Biochemist: How does a small protein grip a surface where greasy side chains lie among charged and polar ones? It has to bury the former without leaving the latter short of partners. That is the problem posed by this bacterial HEAT repeat domain-containing protein, and we start with a 94-residue minibinder.

Target: MTSPEGATGSPHGKKGTGIGSRKRILERLLSARIDQTDSELNRFTPMQVINSLFSFLYHGDASMKSKAVSLMGKTVAALAEDDMESGRNVVRRLMWNLNDESGSIGWGSPEAMGEILARHEKLACEYGHILASYTRPEGNYLENAILQRGLLWALLRVWRTRPELFTRWDPLIPPYLESADPAVRGLAAELLGGLREKQAYHALSGLLEDDSEYENPMEPDGLKRRVKDAAREALEKIESETE

Starting binder: MNSEEMSDFLNSFFRKAFDEAFLRVEQFKKSKKLSLEERLEQIDNFLDSLKDYLSDRIAEKADTKELQEEFKKKAEKRRKKMKTFFRSFIKSQS

In silico complex, binder last:
């Protein structure tokens, strides 16, 4: 005598217009090789799409997570153009999910924040300092390596699109070169190279024999890099005479 | 309350505190009447006011003394982290 949800129902056998139907549509679209999202999502409000996307931010499939982050950023940025307070509310919800590290609900939140701020300048002005503060032990330090990977990616994303705002935020990156997590070390090296952070020269040089492999969590082709290669590229950028 | 119920209680409480703290911080920025130090003091006072209230509620609700001590520690850790978060946010606005 069980009514187990373990059966999860039959995702193929029913059609609906509610939350379950919306999540099934998103799951199919986000797992597809082609990005054909707009026409099937037009029947939902932006907030309905955004609300359903939150569960995909911590999805185990990196391609699906990456597409969910991209769609979240696009949808929130568009929403904020018409209703700034609704855009703020989504960013605050992402920050709330990061405020409790005891579960996985915050996984993907740093990436989503980075994508949103990359796409929307006013939100970047209001929340970029908070994104950067997650790097600092005296700030809002994220202890979890999965969150640190996402944070470093998010900072890279915002740096590449909004470098003039980024320089005001003063994130603390060099200590991440000593992380036990190779993805954290590699992403930190990539960011320090982009920033031309000369103070990291010696720490980056210490990684030149680090054969550990990592994946960029948001890169769709899944190519692995070695930490030493990221460190070498960073040193080359730091030694460049421009920027 | 058992461990799961205590966790739900604490999470719900801190979600409300988080939303309230944000409202206060954004009101401080809009008013422009308070110095940075005054804004930090206001958010400190709000978050510090939660300490004794939570301690009393946890003592009232927890089924055992062990659970009570566990959740008092968790509540203090979350309160301090939230305090750091909002102090950092206020400083970033100046």
């Amino acid at each position: 005598m069980t009514s187990p949800e373990g059966a999860t129902g039959s995702p193929h056998g029913k059609k609906g217009t509610g939350i379950g139907s919306r999540k099934r549509i998103l799951e199919r679209l986000l797992s597809a090789r082609i990005d054909q999202t707009d026409s099937e999502l037009n029947r939902f409000t932006p907030m309905q799409v955004i609300n359903s996307l939150f569960s995909f931010l911590y999805h185990g499939d990196a391609s699906m997570k990456s597409k969910a982050v991209s769609l979240m950023g696009k949808t929130v940025a568009a929403l904020a153009e018409d209703d700034m307070e609704s855009g703020r509310n989504v960013v605050r919800r992402l920050m709330w999910n990061l405020n409790d590290e005891s579960g996985s609900i915050g996984w993907g939140s740093p990436e989503a924040m980075g994508e949103i701020l990359a796409r929307h300048e006013k939100l970047a002005c209001e929340y970029g300092h908070i994104l950067a503060s997650y790097t600092r032990p005296e700030g809002n330090y994220l202890e979890n390596a999965i969150l640190q990977r996402g944070l470093l990616w998010a900072l890279l994303r915002v740096w590449r699109t909004r470098p003039e705002l980024f320089t005001r935020w003063d994130p603390l990156i060099p200590p991440y070169l000593e992380s036990a997590d190779p993805a954290v070390r590699g992403l930190a090296a990539e960011l320090l190279g982009g920033l031309r952070e000369k103070q990291a020269y010696h720490a980056l040089s210490g990684l030149l024999e680090d054969d550990s492999e990592y994946e960029n969590p948001m890169e769709p082709d899944g190519l692995k890099r070695r930490v030493k290669d990221a460190a070498r590229e960073a040193l080359e950028k730091i030694e460049s005479e421009t920027e | 309350m058992n461990s799961e119920e205590m966790s739900d209680f604490l999470n719900s409480f801190f979600r409300k505190a988080f939303d309230e703290a944000f409202l206060r911080v954004e009101q401080f920025k809009k008013s422009k009447k308070l110095s940075l130090e005054e804004r930090l003091e206001q958010i400190d006072n709000f978050l510090d006011s939660l300490k004794d209230y939570l301690s009393d509620r946890i003592a009232e609700k927890a089924d055992t003394k062990e659970l009570q001590e566990e959740f008092k520690k968790k509540a203090e850790k979350r309160r301090k982290k939230m305090k750091t978060f909002f102090r950092s946010f206020i400083k970033s606005q100046s």

Structural biologist: The site includes the target's helical Arg92, Met95, Trp96, Tyr127 and Ile130, with Glu101 and Asn140 in loops. The binder meets it with helices 1 and 3. All structures and binding effects here are computed and would need experiments to confirm them.

Biochemist: Take the starting design as the template. What does changing its lysine 81 to leucine, in helix 3, do?

Structural biologist: That mutant is a far poorer predicted binder. Lys81 forms a salt bridge with the target's Glu101, whereas with leucine the binder cannot be placed reliably. A hydrocarbon side chain probably suits this polar spot badly.

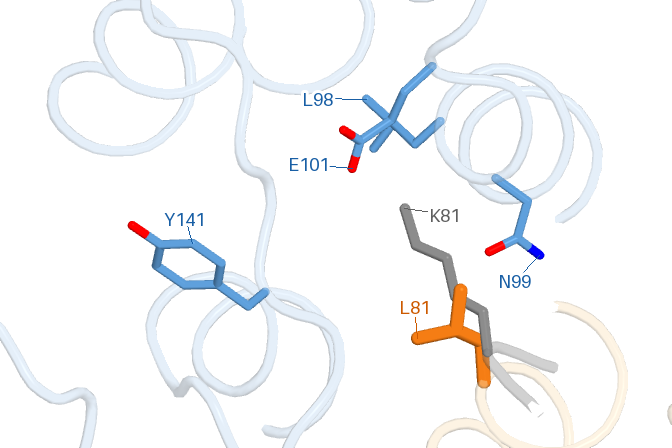
Lysine 81 to leucine near the target's Asn99 and Glu101, with the old side chain gray, the new one orange and target residues blue. The close-ups each come from a single predicted structure, whose polar contacts are dashed; some don't hold up in repeat predictions, and the text doesn't count them.

Biochemist: What about arginine 15 to lysine in helix 1, with glutamine 68 to alanine in helix 3?

Structural biologist: Predicted binding is about the same, so the template stands. Lysine lies against the target's Trp96 as arginine does, plausibly because both have a long hydrocarbon stem. Neither residue at 68 makes steady contact with the target.

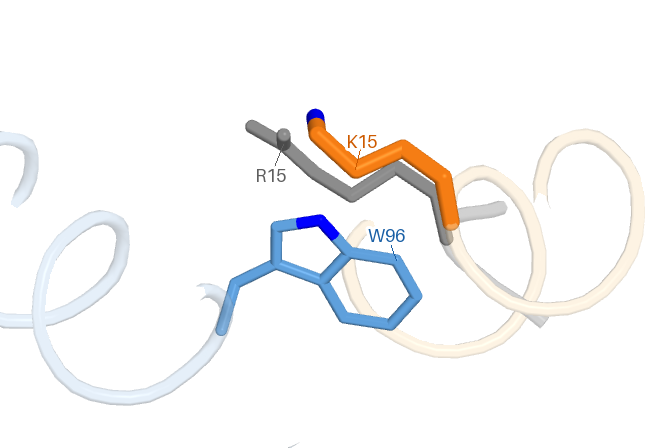
Arginine 15 to lysine, with the target's Trp96.

Biochemist: And phenylalanine 14 to tyrosine, in helix 1?

Structural biologist: It is a comparable predicted binder and is not kept. Either ring rests on the target's Trp96. Elsewhere, gains and losses may cancel: the binder's Lys77 pairs with the target's Glu101, for instance, while its Thr84 and Phe89 lose touch with the target's Gly139 and Tyr127, respectively.

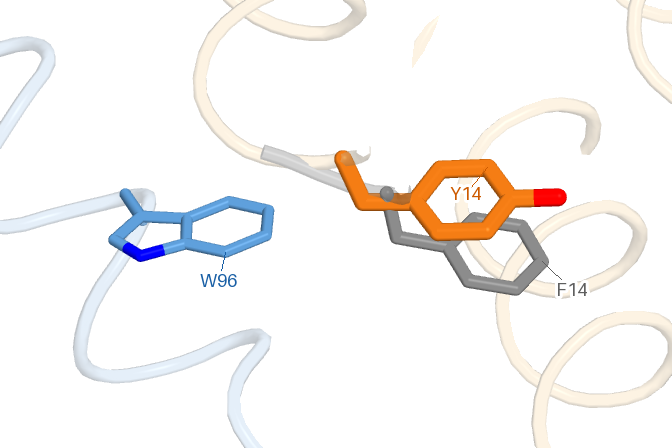
Phenylalanine 14 to tyrosine, with the target's Trp96.

Biochemist: Suppose phenylalanine 14 goes to isoleucine instead.

Structural biologist: Then we have a poorer predicted binder. The ring's contact with the target's Trp96 gives way to an uncertain binding arrangement. Isoleucine branches close to the backbone, which may be an awkward shape here.

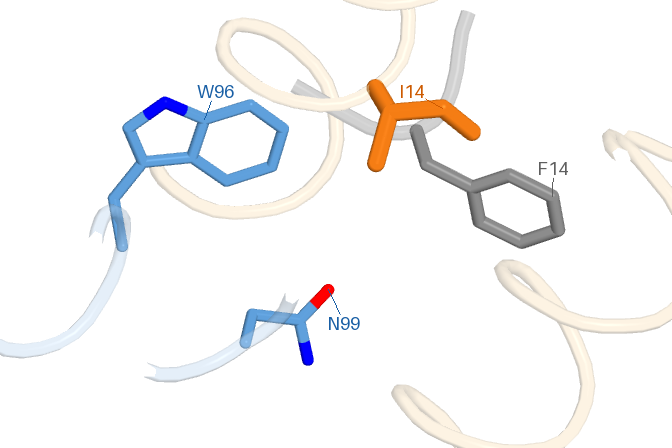
Phenylalanine 14 to isoleucine, with the target's Trp96 and Asn99.

Biochemist: Farther along helix 1, how does glutamate 26 to glutamine fare?

Structural biologist: This too is a poorer predicted binder, with no dependable placement. Glu26 forms a salt bridge with the target's Arg92, though it also sits near the target's like-charged Glu85. Glutamine keeps the size but drops the charge, so a negative charge may be useful in this region.

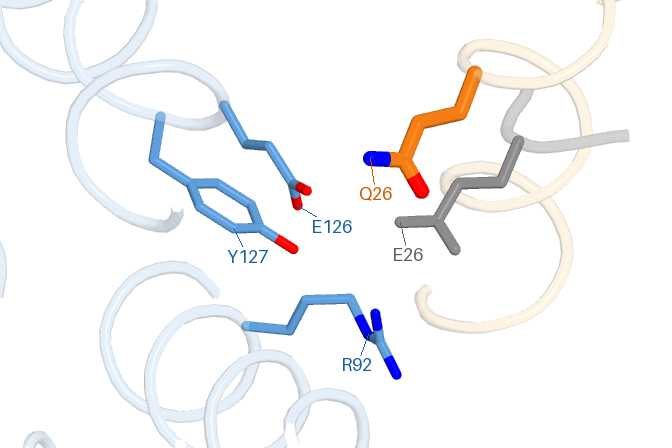
Glutamate 26 to glutamine, with the target's Arg92, Glu126 and Tyr127.

Biochemist: What comes of phenylalanine 18 to tryptophan, in the same helix?

Structural biologist: A far better predicted binder, which becomes the template. Phenylalanine lies against the target's Met95 and Trp96; tryptophan keeps both and reaches its Asn99, which the binder's Lys81 now contacts too. The larger ring system probably covers this mostly nonpolar patch more completely.

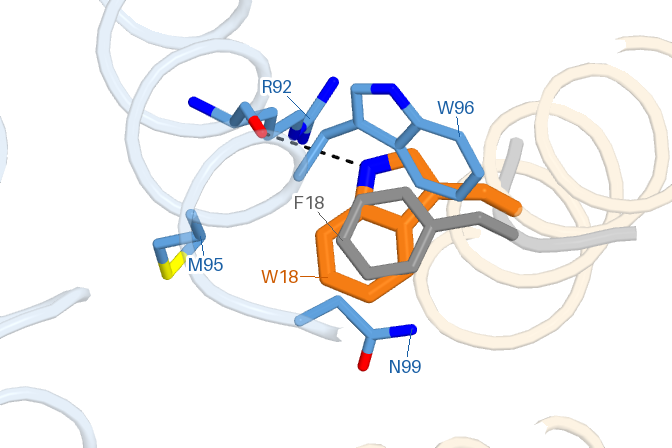
Phenylalanine 18 to tryptophan, with the target's Arg92, Met95, Trp96 and Asn99.

Biochemist: With Trp18 in place, what about phenylalanine 22 to tyrosine, one helical turn along?

Structural biologist: The mutant is a much poorer predicted binder. Phe22 nestles against the target's Arg92 and Met95, but tyrosine yields no trustworthy complex. Its hydroxyl may lack room or a hydrogen-bonding partner.

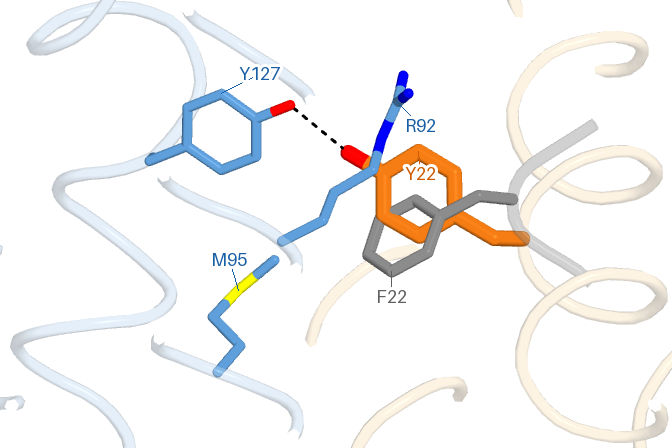
Phenylalanine 22 to tyrosine, with the target's Arg92, Met95 and Tyr127.

Biochemist: And tryptophan 18 to leucine together with phenylalanine 22 to tryptophan?

Structural biologist: That pair makes a far poorer predicted binder. The template's rings cover the target's Arg92, Met95, Trp96 and Asn99, while the mutant's position is unresolved. Leucine could leave a gap, or tryptophan could crowd its neighbors; the effects cannot be separated.

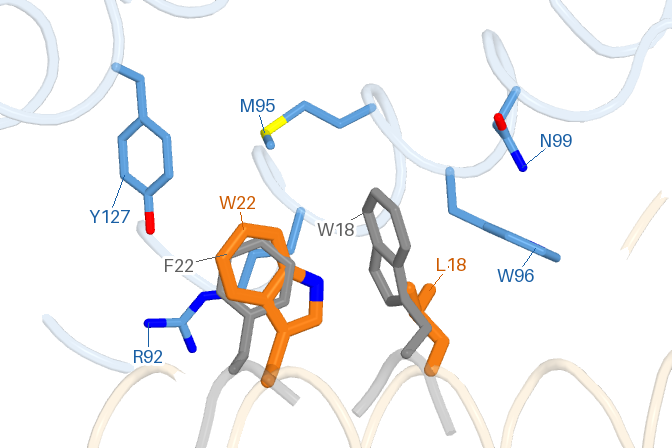
Tryptophan 18 to leucine and phenylalanine 22 to tryptophan, with the target's Arg92, Met95, Trp96, Asn99 and Tyr127.

Biochemist: In helix 3, what does methionine 82 to leucine do?

Structural biologist: It gives a better predicted binder and is carried forward. Methionine only grazes the target's Trp96 and Asn99, and leucine just brushes Asn99, so the contacts do not explain the gain. The less flexible leucine might help the binder's own packing.

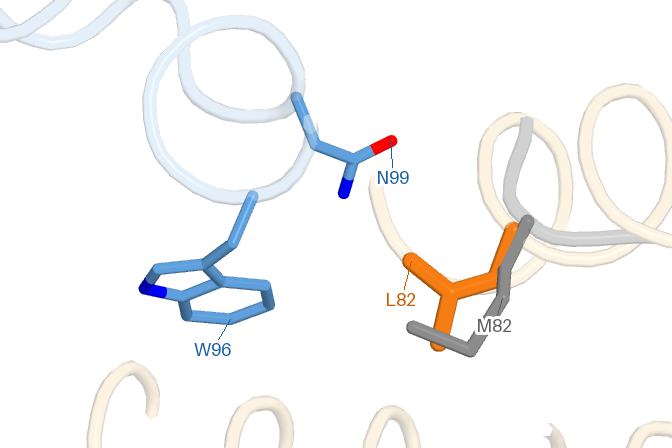
Methionine 82 to leucine, with the target's Trp96 and Asn99.

Biochemist: How about phenylalanine 85 to tyrosine, a turn farther on?

Structural biologist: This is a far poorer predicted binder. Phe85 fits against the target's Met95, Ile130 and Asn140, with a backbone hydrogen bond to that asparagine. With tyrosine, no convincing arrangement emerges. Burying a hydroxyl beside methionine and isoleucine would cost it its water partners, which may explain the loss.

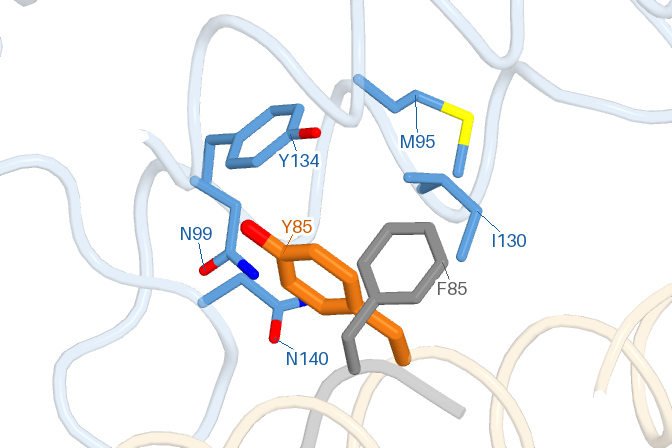
Phenylalanine 85 to tyrosine, with the target's Met95, Asn99, Ile130, Tyr134 and Asn140.

Biochemist: And serine 88 to valine, also in helix 3?

Structural biologist: Valine makes a better predicted binder, and the template now carries Trp18, Leu82 and Val88. Serine merely skims the target's Ile130, Ser133 and Asn140, whereas valine settles against Ile130. Its methyl groups presumably match that hydrocarbon surface better than a hydroxyl does.

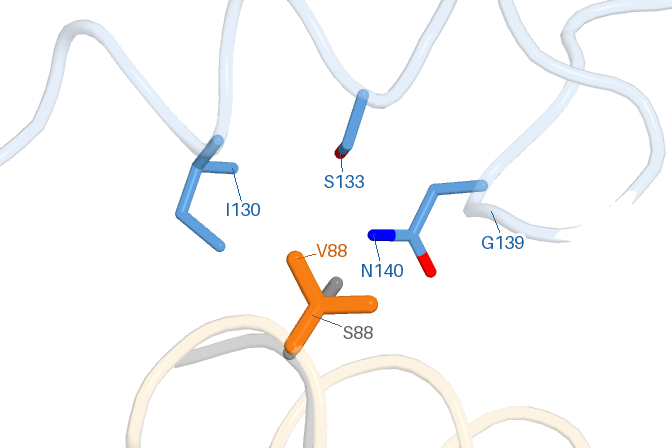
Serine 88 to valine, with the target's Ile130, Ser133, Gly139 and Asn140.

Biochemist: How does phenylalanine 22 to tyrosine behave in this template?

Structural biologist: Again it is a poorer predicted binder, though the drop is smaller. Tyrosine lies along the target's Arg92 as phenylalanine does, but the binder's Leu82 and Val88 do not rescue it, and its Phe14 loses contact with the target's Trp96. Accommodating the hydroxyl may disturb how helix 1 sits.

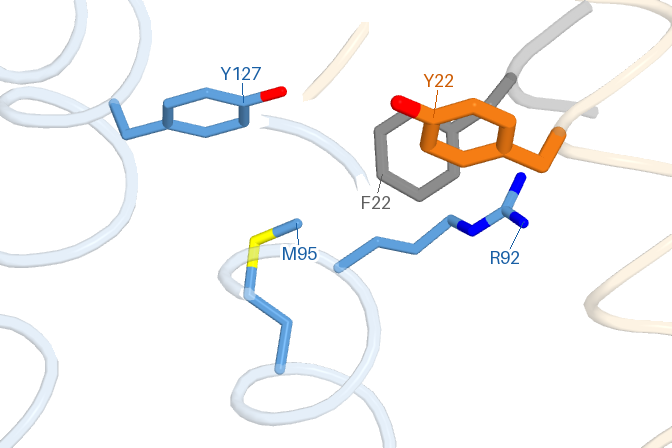
Phenylalanine 22 to tyrosine, with the target's Arg92, Met95 and Tyr127.

Biochemist: What about lysine 74 to threonine with phenylalanine 89 to asparagine, both in helix 3?

Structural biologist: The mutant is a similar predicted binder, and the template stays. Position 74 has no lasting target contact either way. Phe89 touches the target's Tyr127 and Ile130, and asparagine keeps only Ile130.

The binder also shifts. Its Phe22 picks up the target's Met95 and Tyr127, and its Trp18 hydrogen-bonds to the target's Arg92 backbone. Meanwhile its Phe85 and Val88 slip off the target's Met95 and Ile130, respectively. These exchanges may roughly balance.

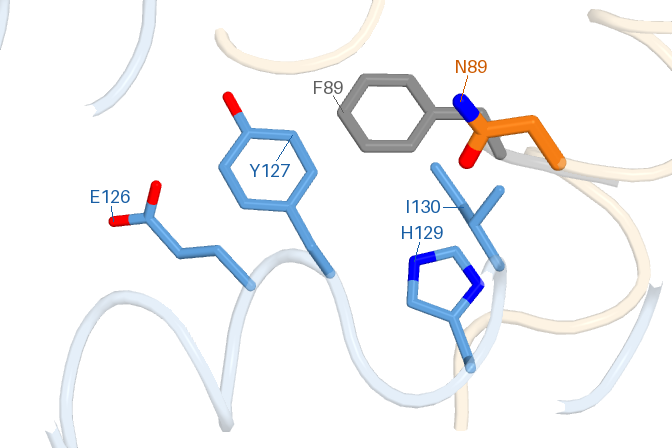
Phenylalanine 89 to asparagine, with the target's Glu126, Tyr127, His129 and Ile130.

Biochemist: Take phenylalanine 14 to tryptophan together with lysine 81 to glutamate.

Structural biologist: Together they give a much poorer predicted binder. Tryptophan retains the contact with the target's Trp96. Lys81 only lightly touches the target's Asn99 and Asn140 in this template, but glutamate puts a negative charge near the target's Glu101. The binder's Arg15 also approaches the target's Arg93. Repulsion is a plausible cause, though neither change can be blamed alone.

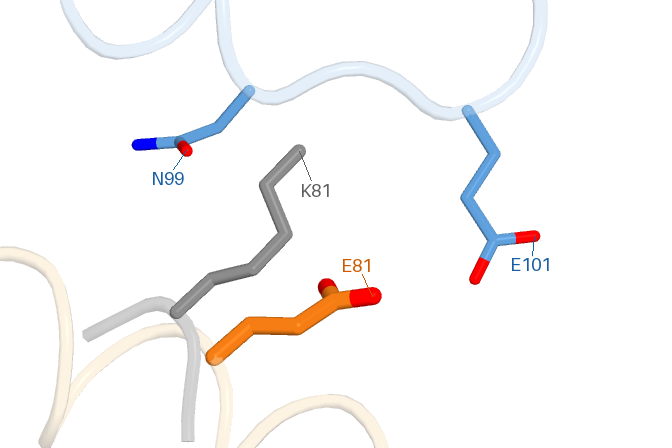
Lysine 81 to glutamate, with the target's Asn99 and Glu101.

Biochemist: What happens with lysine 74 to isoleucine?

Structural biologist: It is neither a better nor a poorer predicted binder, and is not adopted. Neither side chain engages the target steadily, which probably explains the indifference.

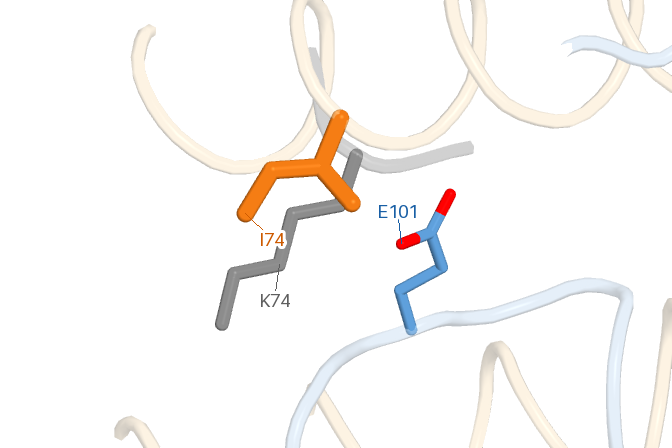
Lysine 74 to isoleucine, with the target's Glu101.

Biochemist: And phenylalanine 14 to leucine with glutamate 26 to aspartate?

Structural biologist: That mutant is a better predicted binder and becomes the template. Leucine keeps the contact with the target's Trp96, so an aromatic ring is not required there. The shorter aspartate stays negative but loses the salt bridge to the target's Arg92, making no steady contact, so that bridge appears dispensable. The binder's Arg78 now lies against the target's Asp100. The contacts do not clearly explain the gain, and neither change can take sole credit.

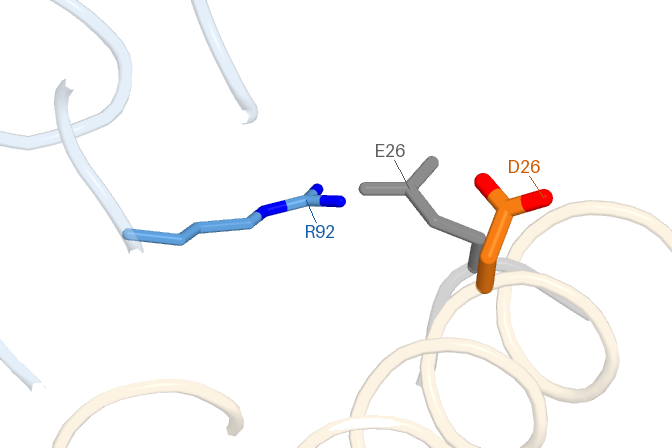
Glutamate 26 to aspartate, with the target's Arg92.

Biochemist: Which design comes out best overall?

Structural biologist: That one, carrying Leu14, Trp18, Asp26, Leu82 and Val88. It is a far better predicted binder than the start, with a confidently modelled interface.

Final binder: MNSEEMSDFLNSFLRKAWDEAFLRVDQFKKSKKLSLEERLEQIDNFLDSLKDYLSDRIAEKADTKELQEEFKKKAEKRRKKLKTFFRVFIKSQS

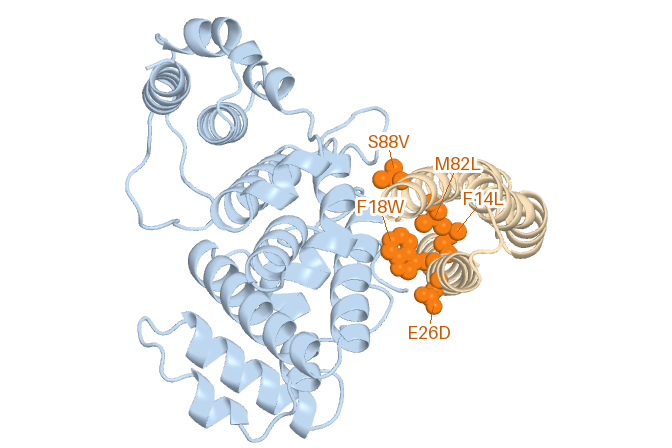
The final complex, with the target pale blue, the binder pale orange and side chains that differ from the start as orange spheres.

Biochemist: So what does this target want from a binder?

Structural biologist: The predictions favor nonpolar cover for the target's Met95, Trp96 and Ile130. Binder helix 1 supplies tryptophan at 18, flanked by leucine or a six-membered ring at 14 and arginine or lysine at 15, with phenylalanine at 22 against the target's Arg92. Helix 3 supplies phenylalanine at 85 and valine at 88, with leucine favored at 82. The binder's Phe89 contributes contacts but seems replaceable, and its positions 68 and 74 appear to matter little.

At the polar edge, the final model has the binder's Lys81 hydrogen-bonded to the target's Asn99 backbone and its Arg78 in a salt bridge with the target's Asp100. The predictions favor keeping that lysine, along with an acidic residue at binder position 26. In the binder, they argue against tyrosine at 22 or 85, isoleucine at 14, glutamine at 26, and leucine or probably glutamate at 81.